The target is an ASCH domain-containing protein from Aciduliprofundum: MTRYLNFSEDFMEKIKRGEKRATLRLGVKDYKVGEEVAIRCGDKIIGKAVIKSVNYKKFKELSQEDIILDGYKKKDELKSALEKFYGKFSEDNIFTQIIFELSEVH

The starting nanobody, numbered sequentially along its chain: QVQLVESGGGLVQAGGSLRLSCAASGFTFPITVVAWYRQAPGKEREWVAAIVISSGRTRYADSVKGRFTISRDNAKNTVYLQMNSLKPEDTAVYYCNVIAEKSDIYATQYWGQGTQVTVSA

Predicted structure:
């Protein structure tokens, strides 16, 4: 059964262009490296991806490379984006970083 | 009203065991992940263990692997942390963290008040 990796519709173009190649999810998610997922932005399935890496990190531990992979230039922009989905969170909260690679684009 | 009730903390000798409980009630959205964090005095809070409620899959911090086991009772909306072979460095306030998902991309987290675990030499 193909699992979904869901995104806000706002990320559709960044993902299609390869600018957003990672996502941060609050808490621990059980995606597996090598798993194929359907990418869904809003109500649209825009393609498929393979999970390349699953890492557990506190927000404060994110590097500039991590921020760029997520599709942002600055850490404050990423924090504001995450707050839209999760509300205020502690710097100590664990996030699951999922790094993915598109295999099909519809 | 959302409530998280933690219990099971206390004083125990090194090598001993404790079982923590986190009972959840009053949630309007599905609970998807429950985790335990701990904070020792003067240290940053650290993640300890997590369980994905739907699958039962578990993850552990390296410092507790093989000694701690997280488990669930979905009928009671309760998650347990069995702590074996306790060491003085496990001394901390242990916090339950519950993630409830409003949708596939929106979630809210909830924290318990914490329960003290003290491991004497």
């Amino acid at each position: 059964m193909t699992r979904y990796l869901n995104f806000s519709e706002d990320f559709m173009e960044k993902i299609k262009r390869g600018e957003k190649r990672a996502t941060l999810r609050l808490g621990v998610k059980d995606y597996k490296v090598g798993e194929e997922v359907a990418i869904r932005c809003g109500d649209k399935i825009i393609g498929k991806a393979v999970i390349k890496s699953v890492n557990y990190k506190k927000f404060k531990e994110l590097s500039q490379e991590d921020i760029i992979l997520d599709g942002y230039k600055k850490k404050d922009e990423l924090k504001s984006a995450l707050e839209k989905f999760y509300g205020k969170f502690s710097e100590d909260n664990i996030f699951t970083q999922i790094i993915f690679e598109l295999s099909e684009v519809h | 009203q959302v409530q998280l009730v933690e219990s099971g903390g206390g004083l125990v000798q090194a090598g001993g065991s404790l079982r923590l409980s986190c009972a959840a009630s009053g949630f309007t959205f599905p609970i998807t992940v429950v985790a335990w964090y701990r904070q020792a005095p003067g240290k940053e809070r650290e993640w300890v263990a997590a369980i994905v409620i739907s699958s039962g899959r578990t993850r552990y911090a390296d410092s507790v692997k093989g000694r701690f086991t997280i488990s669930r009772d979905n009928a009671k909306n309760t998650v347990y942390l069995q702590m074996n072979s306790l060491k003085p460095e496990d001394t901390a306030v242990y916090y339950c963290n519950v993630i409830a998902e409003k949708s596939d991309i929106y979630a809210t987290q909830y924290w318990g008040q914490g329960t003290q675990v003290t491991v004497s030499a």

All the structures and binding effects we discuss come from computational prediction, not laboratory measurement.

## Position 104

With tyrosine in place of Asp104, in the binder's CDR3, predicted binding comes out stronger than for the starting design. Aspartate packs against the target's Asn6 and hydrogen-bonds to it, while tyrosine keeps only the packing. A broad ring may cover this surface better, though the contacts alone don't explain the gain. This variant becomes the running best.

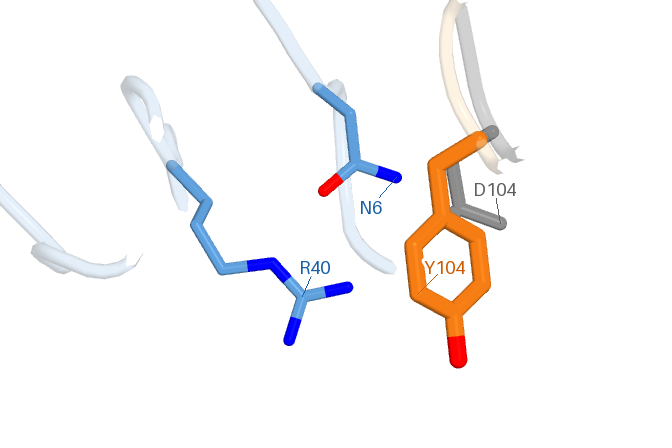
Tyrosine (orange) in place of Asp104 (gray), with the target's Asn6 and Arg40 (blue). Throughout, dashed lines are the polar contacts of just the one model drawn; the text goes by what most predictions agree on, which may be fewer bonds.

## Positions 97 and 104

Put simply, threonine in place of Asn97 and histidine in place of Tyr104 make the binder stick far less tightly in the prediction. Asn97, in CDR3, only grazes the target's Asn93, and Tyr104 rests on its Asn6. The variant has no reliable docked structure, so we cannot trace the damage to either substitution. We keep neither.

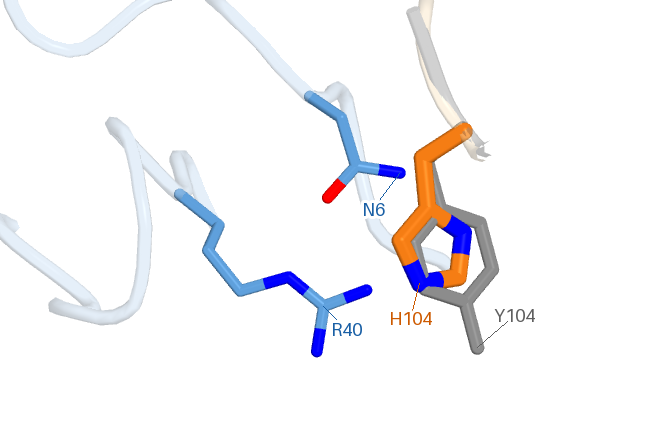
Histidine in place of Tyr104, with the target's Asn6 and Arg40.

## Positions 33 and 107

The modelled interaction of the variant with threonine in place of Val33 and tyrosine in place of Ala107 gains strength over the running best. In CDR1, threonine makes less contact with the target's Val28 than valine does. In CDR3, tyrosine preserves alanine's backbone hydrogen bond to the target's Phe85 and its packing on Tyr86, perhaps offering that helix more surface.

Elsewhere, the binder's Tyr104 gains a hydrogen bond to the backbone of target Gly42, while its Glu101 loses a salt bridge to target Lys29. We cannot divide the credit, and both substitutions go forward.

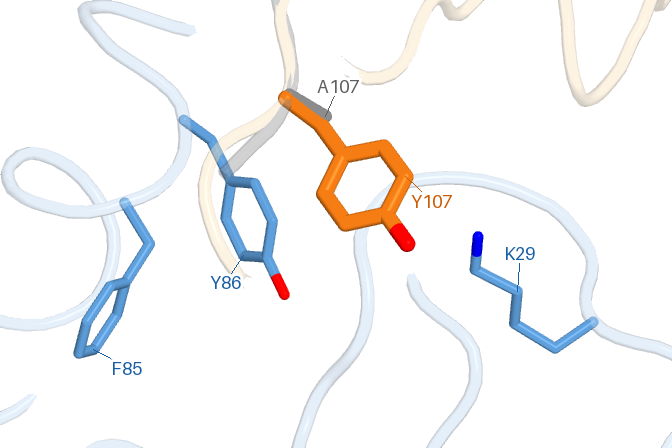
Tyrosine in place of Ala107, with the target's Lys29, Phe85 and Tyr86.

## Positions 99 and 106

With glutamine in place of Ile99 and aspartate in place of Tyr106, computed binding is far weaker than for the running best. Both sit in CDR3, where Ile99 packs on the target's Leu26 and Tyr106 on its Lys84 and Phe85. Polar replacements plausibly suit these greasy contacts poorly, but no dependable complex emerges to show us. We drop both.

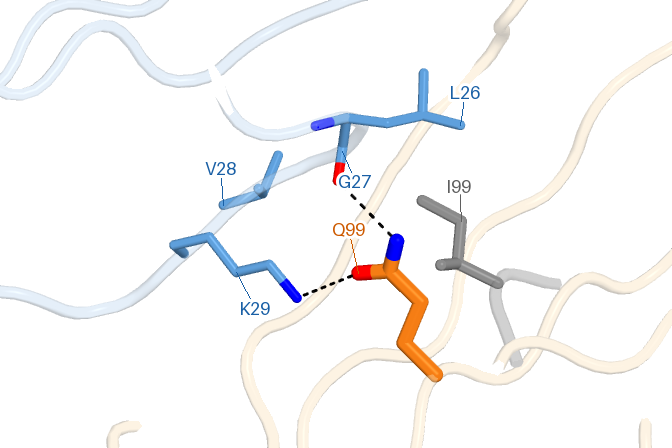
Glutamine in place of Ile99, with the target's Leu26, Gly27, Val28 and Lys29.

## Positions 50 and 55

Isoleucine in place of Ala50 and threonine in place of Ser55, both in CDR2, are predicted to make the binder hold on far less tightly. Isoleucine still packs on the target's Val28, while threonine loses serine's hydrogen bond to the target's Asp30. Crowding at the first site or the missing bond at the second could be responsible. The running best stands.

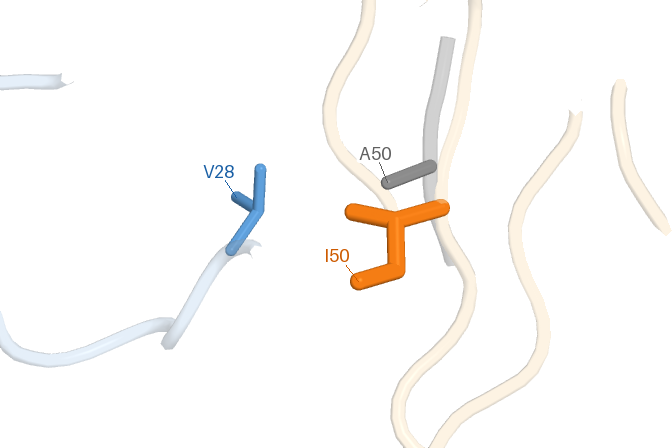
Isoleucine in place of Ala50, with the target's Val28.

## Positions 55 and 105

The variant with asparagine in place of Ser55 and tyrosine in place of Ile105 loses a great deal of predicted strength against the running best. Asparagine keeps the hydrogen bond to the target's Asp30. In CDR3, Ile105 fits against the target's Asn6, Phe7, Ser8 and Phe85, and tyrosine lets go of Asn6. The neighbouring Tyr104 also loses its bond to target Gly42. The ring may be disturbing the loop, but this pair cannot establish that. Neither is kept.

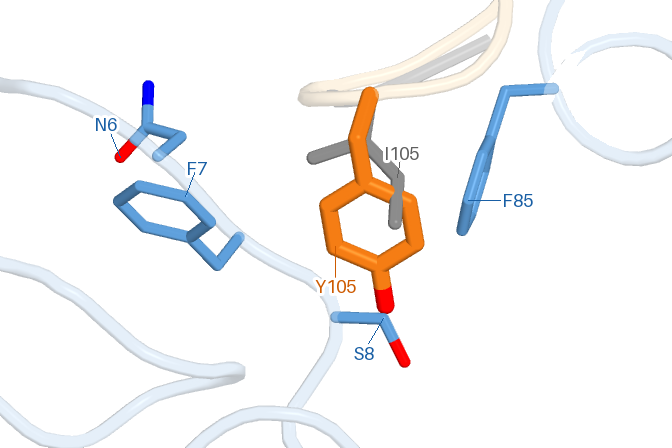
Tyrosine in place of Ile105, with the target's Asn6, Phe7, Ser8 and Phe85.

## Positions 50 and 57

With isoleucine in place of Ala50 and lysine in place of Arg57, modelled binding comes out far weaker. Arg57, in CDR2, forms a salt bridge with the target's Asp30 but also lies near its positively charged Arg3 and Lys32. Lysine retains that charge, yet the prediction cannot place this variant with confidence. Two poor variants now share Ile50, which casts suspicion without isolating it. We discard the pair.

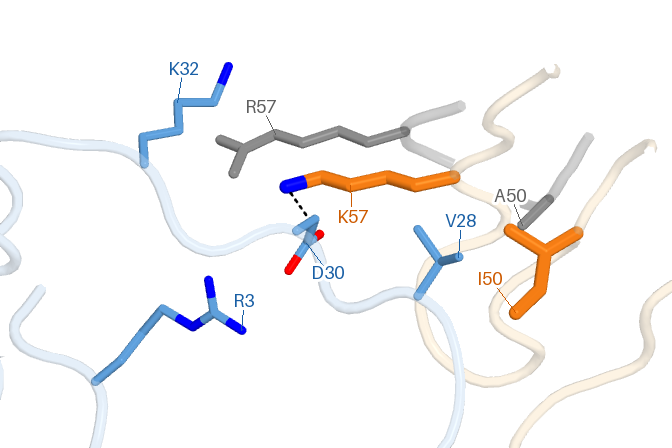
Lysine in place of Arg57 and isoleucine in place of Ala50, with the target's Arg3, Val28, Asp30 and Lys32.

## Positions 59 and 105

Put simply, threonine in place of both Arg59 and Ile105 loosens the binder's predicted grip. At position 59, in CDR2, threonine still touches the target's Tyr56 but gives up the hydrogen bond to it and the packing on Val28. At 105, it keeps the target's Asn6 and Phe7 but loses Ser8 and Phe85. Both side chains may simply be too short, and we keep the originals.

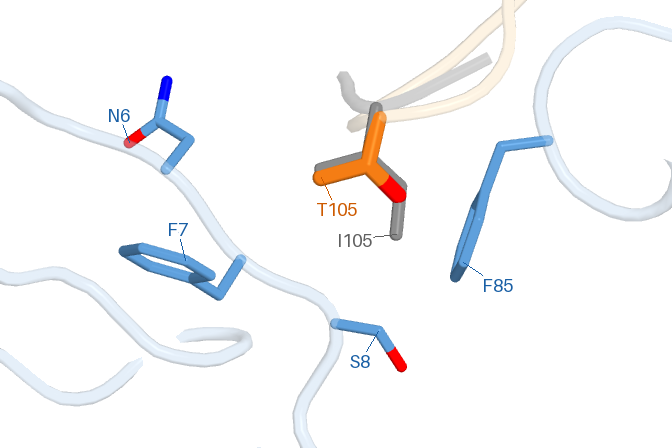
Threonine in place of Ile105, with the target's Asn6, Phe7, Ser8 and Phe85.

## Position 109

The variant with asparagine in place of Gln109 roughly keeps the computed strength of the running best. This CDR3 amide is one carbon shorter, yet still packs on the target's Leu26 and hydrogen-bonds to its Asn93. Either length seems to serve, and glutamine stays.

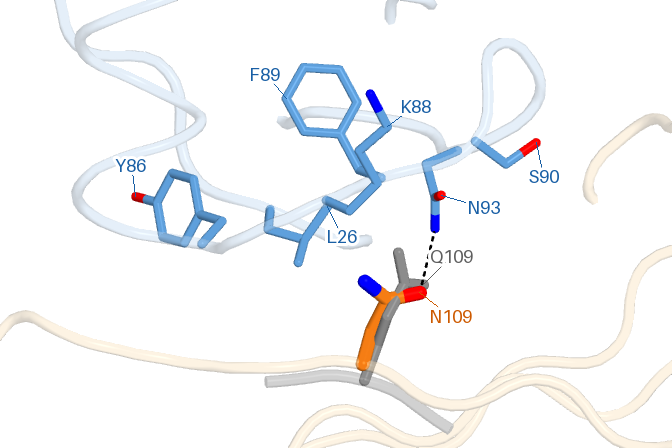
Asparagine in place of Gln109, with the target's Leu26, Tyr86, Lys88, Phe89, Ser90 and Asn93.

## Positions 32 and 55

With serine in place of Thr32 and glycine in place of Ser55, predicted binding is weaker than for the running best. In CDR1, serine merely brushes the target's Lys29, as threonine does. Glycine has no side chain to bond with the target's Asp30, and the binder's Arg57 loses its bond to that residue's backbone. Glycine is thus the likelier cause, though untested alone. Both are dropped.

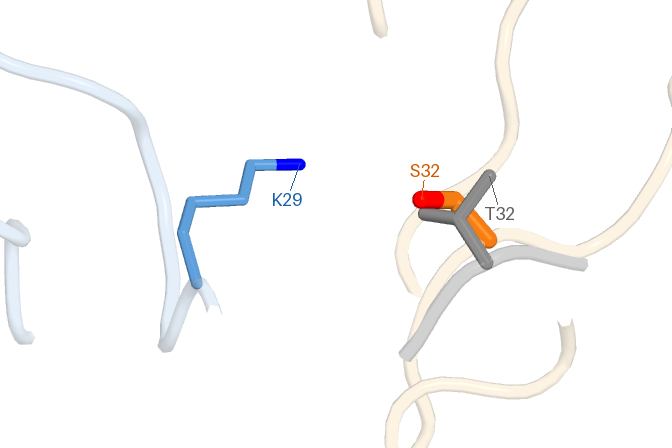
Serine in place of Thr32, with the target's Lys29.

## Positions 33 and 104

Glutamine in place of Thr33 and aspartate in place of Tyr104 make the binder stick far less tightly in the model. Glutamine adds packing on the target's Gly27 and Val28 and a hydrogen bond to the Val28 backbone. Aspartate gains a salt bridge with the target's Arg40 but forfeits tyrosine's bonds to the backbones of Phe7 and Gly42. This fits the earlier preference for tyrosine, though glutamine may share the blame. New contacts need not mean a better design, and we keep neither.

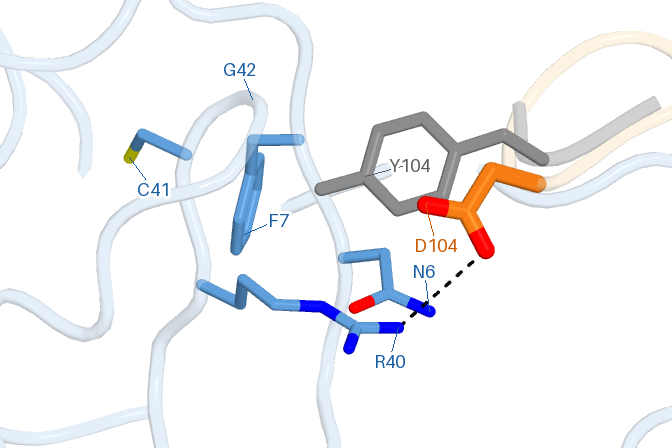
Aspartate in place of Tyr104, with the target's Asn6, Phe7, Arg40, Cys41 and Gly42.

## Position 59

The modelled interaction with asparagine in place of Arg59 stays about as strong as the running best's. Asparagine still packs on the target's Val28 and hydrogen-bonds to its Tyr56, both of which threonine failed to do. Those contacts may matter more than charge or length. Arginine remains.

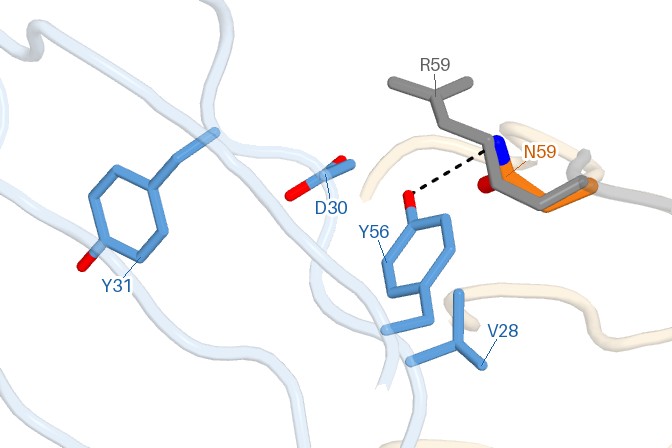
Asparagine in place of Arg59, with the target's Val28, Asp30, Tyr31 and Tyr56.

## Position 50

With proline in place of Ala50, computed binding comes out far weaker. Both residues pack on the target's Val28, so the contacts offer no explanation. Proline restricts the backbone and lacks its amide hydrogen, which may distort the start of CDR2. Alanine stays.

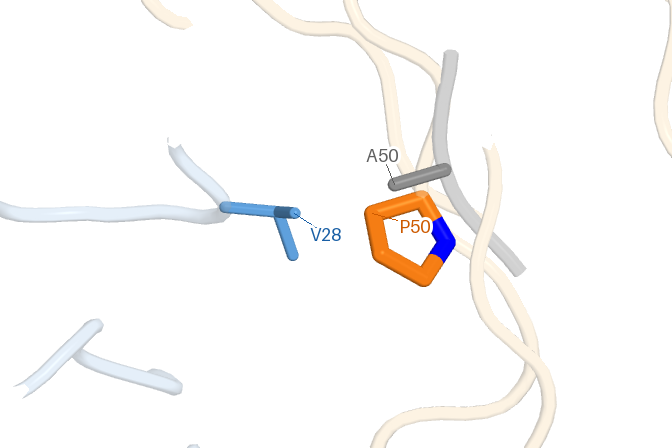
Proline in place of Ala50, with the target's Val28.

## Position 105

Put simply, tyrosine in place of Ile105, now by itself, is predicted to loosen the binder's hold greatly. Again it loses the target's Asn6, and Tyr104 loses its bond to target Gly42. The binder's Arg57 also loses its bonds to target Asp30. This substitution is enough for a large loss, probably because the ring fits poorly and shifts the binder. We keep isoleucine.

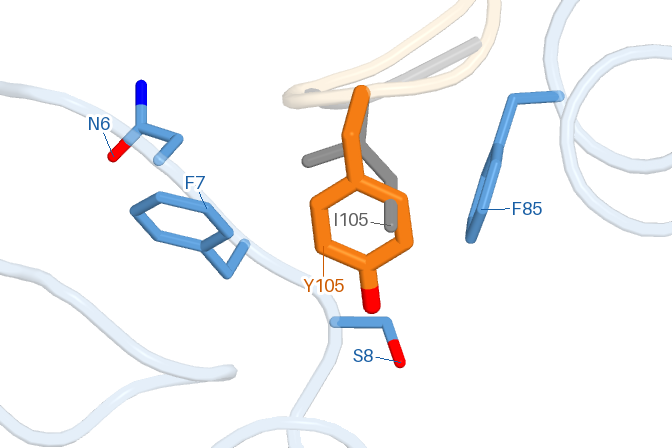
Tyrosine in place of Ile105, with the target's Asn6, Phe7, Ser8 and Phe85.

## Position 57

The variant with serine in place of Arg57 gains predicted strength over the running best. Serine gives up the salt bridge but still packs on the target's Asp30 and hydrogen-bonds to it. It also removes a positive charge from beside the target's Arg3 and Lys32, a relief that plausibly outweighs the lost bridge. Serine goes forward.

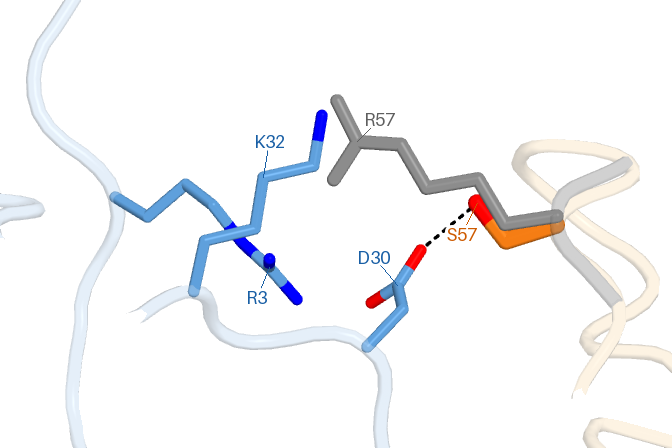
Serine in place of Arg57, with the target's Arg3, Asp30 and Lys32.

## Position 57 again

With phenylalanine in place of Ser57, modelled binding is about equal to the running best. The ring cannot hydrogen-bond to the target's Asp30, but packs against it and Val28. Two very different neutral residues fare alike, suggesting that shedding the positive charge is what counts. Serine stays.

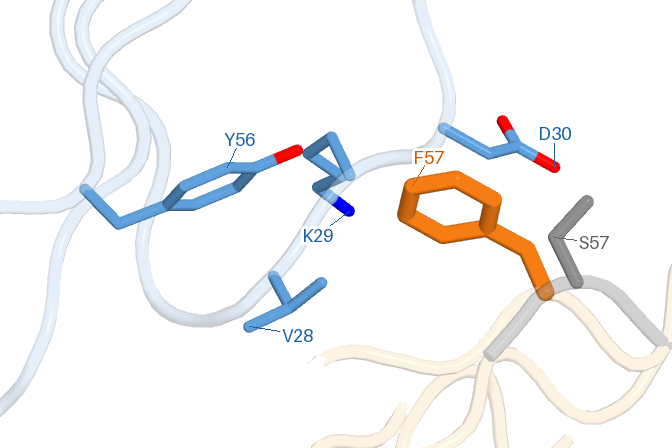
Phenylalanine in place of Ser57, with the target's Val28, Lys29, Asp30 and Tyr56.

## What this target wants

The best design carries Thr33, Ser57, Tyr104 and Tyr107. It has a confidently modelled interface and is predicted to bind far better than the start.

Its sequence is: QVQLVESGGGLVQAGGSLRLSCAASGFTFPITTVAWYRQAPGKEREWVAAIVISSGSTRYADSVKGRFTISRDNAKNTVYLQMNSLKPEDTAVYYCNVIAEKSYIYYTQYWGQGTQVTVSA

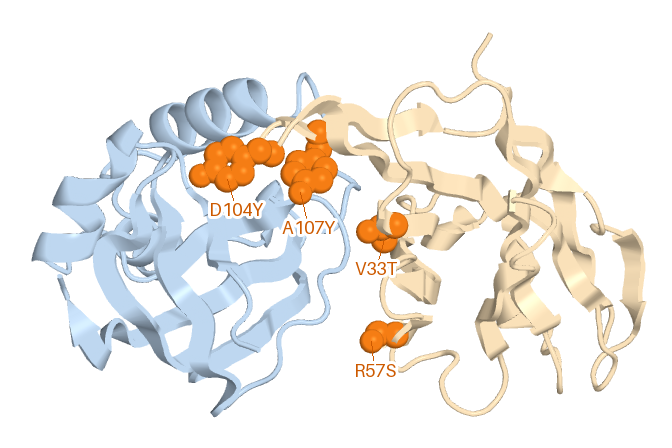
The final complex, with the target pale blue, the binder pale orange and the side chains that differ from the start as orange spheres.

In CDR3, the predictions favor tyrosine at 104, reaching the backbone of the target's Phe7 and Gly42, and isoleucine at 105, fitted between its Asn6 and Phe85. They support keeping Ile99 on the target's Leu26, Tyr106 and Tyr107 against its Lys84–Tyr86 helix, and an amide at 109. The evidence for 99, 106 and 107, like that for Thr33, comes only from paired substitutions.

In CDR2, facing the target's Val28–Asp30 loop, they favor alanine at 50, a hydrogen-bond donor such as serine at 55, and a neutral residue at 57. Position 59 accepts arginine or asparagine, both of which bond to the target's Tyr56. The framework's Tyr37, Glu44, Arg45 and Trp47 also contact the target, though no variant tests them.

The predictions argue against proline at 50, tyrosine at 105 and positive charge at 57, and more tentatively against bulk at 50 or polar replacements for the hydrophobic contacts of CDR3.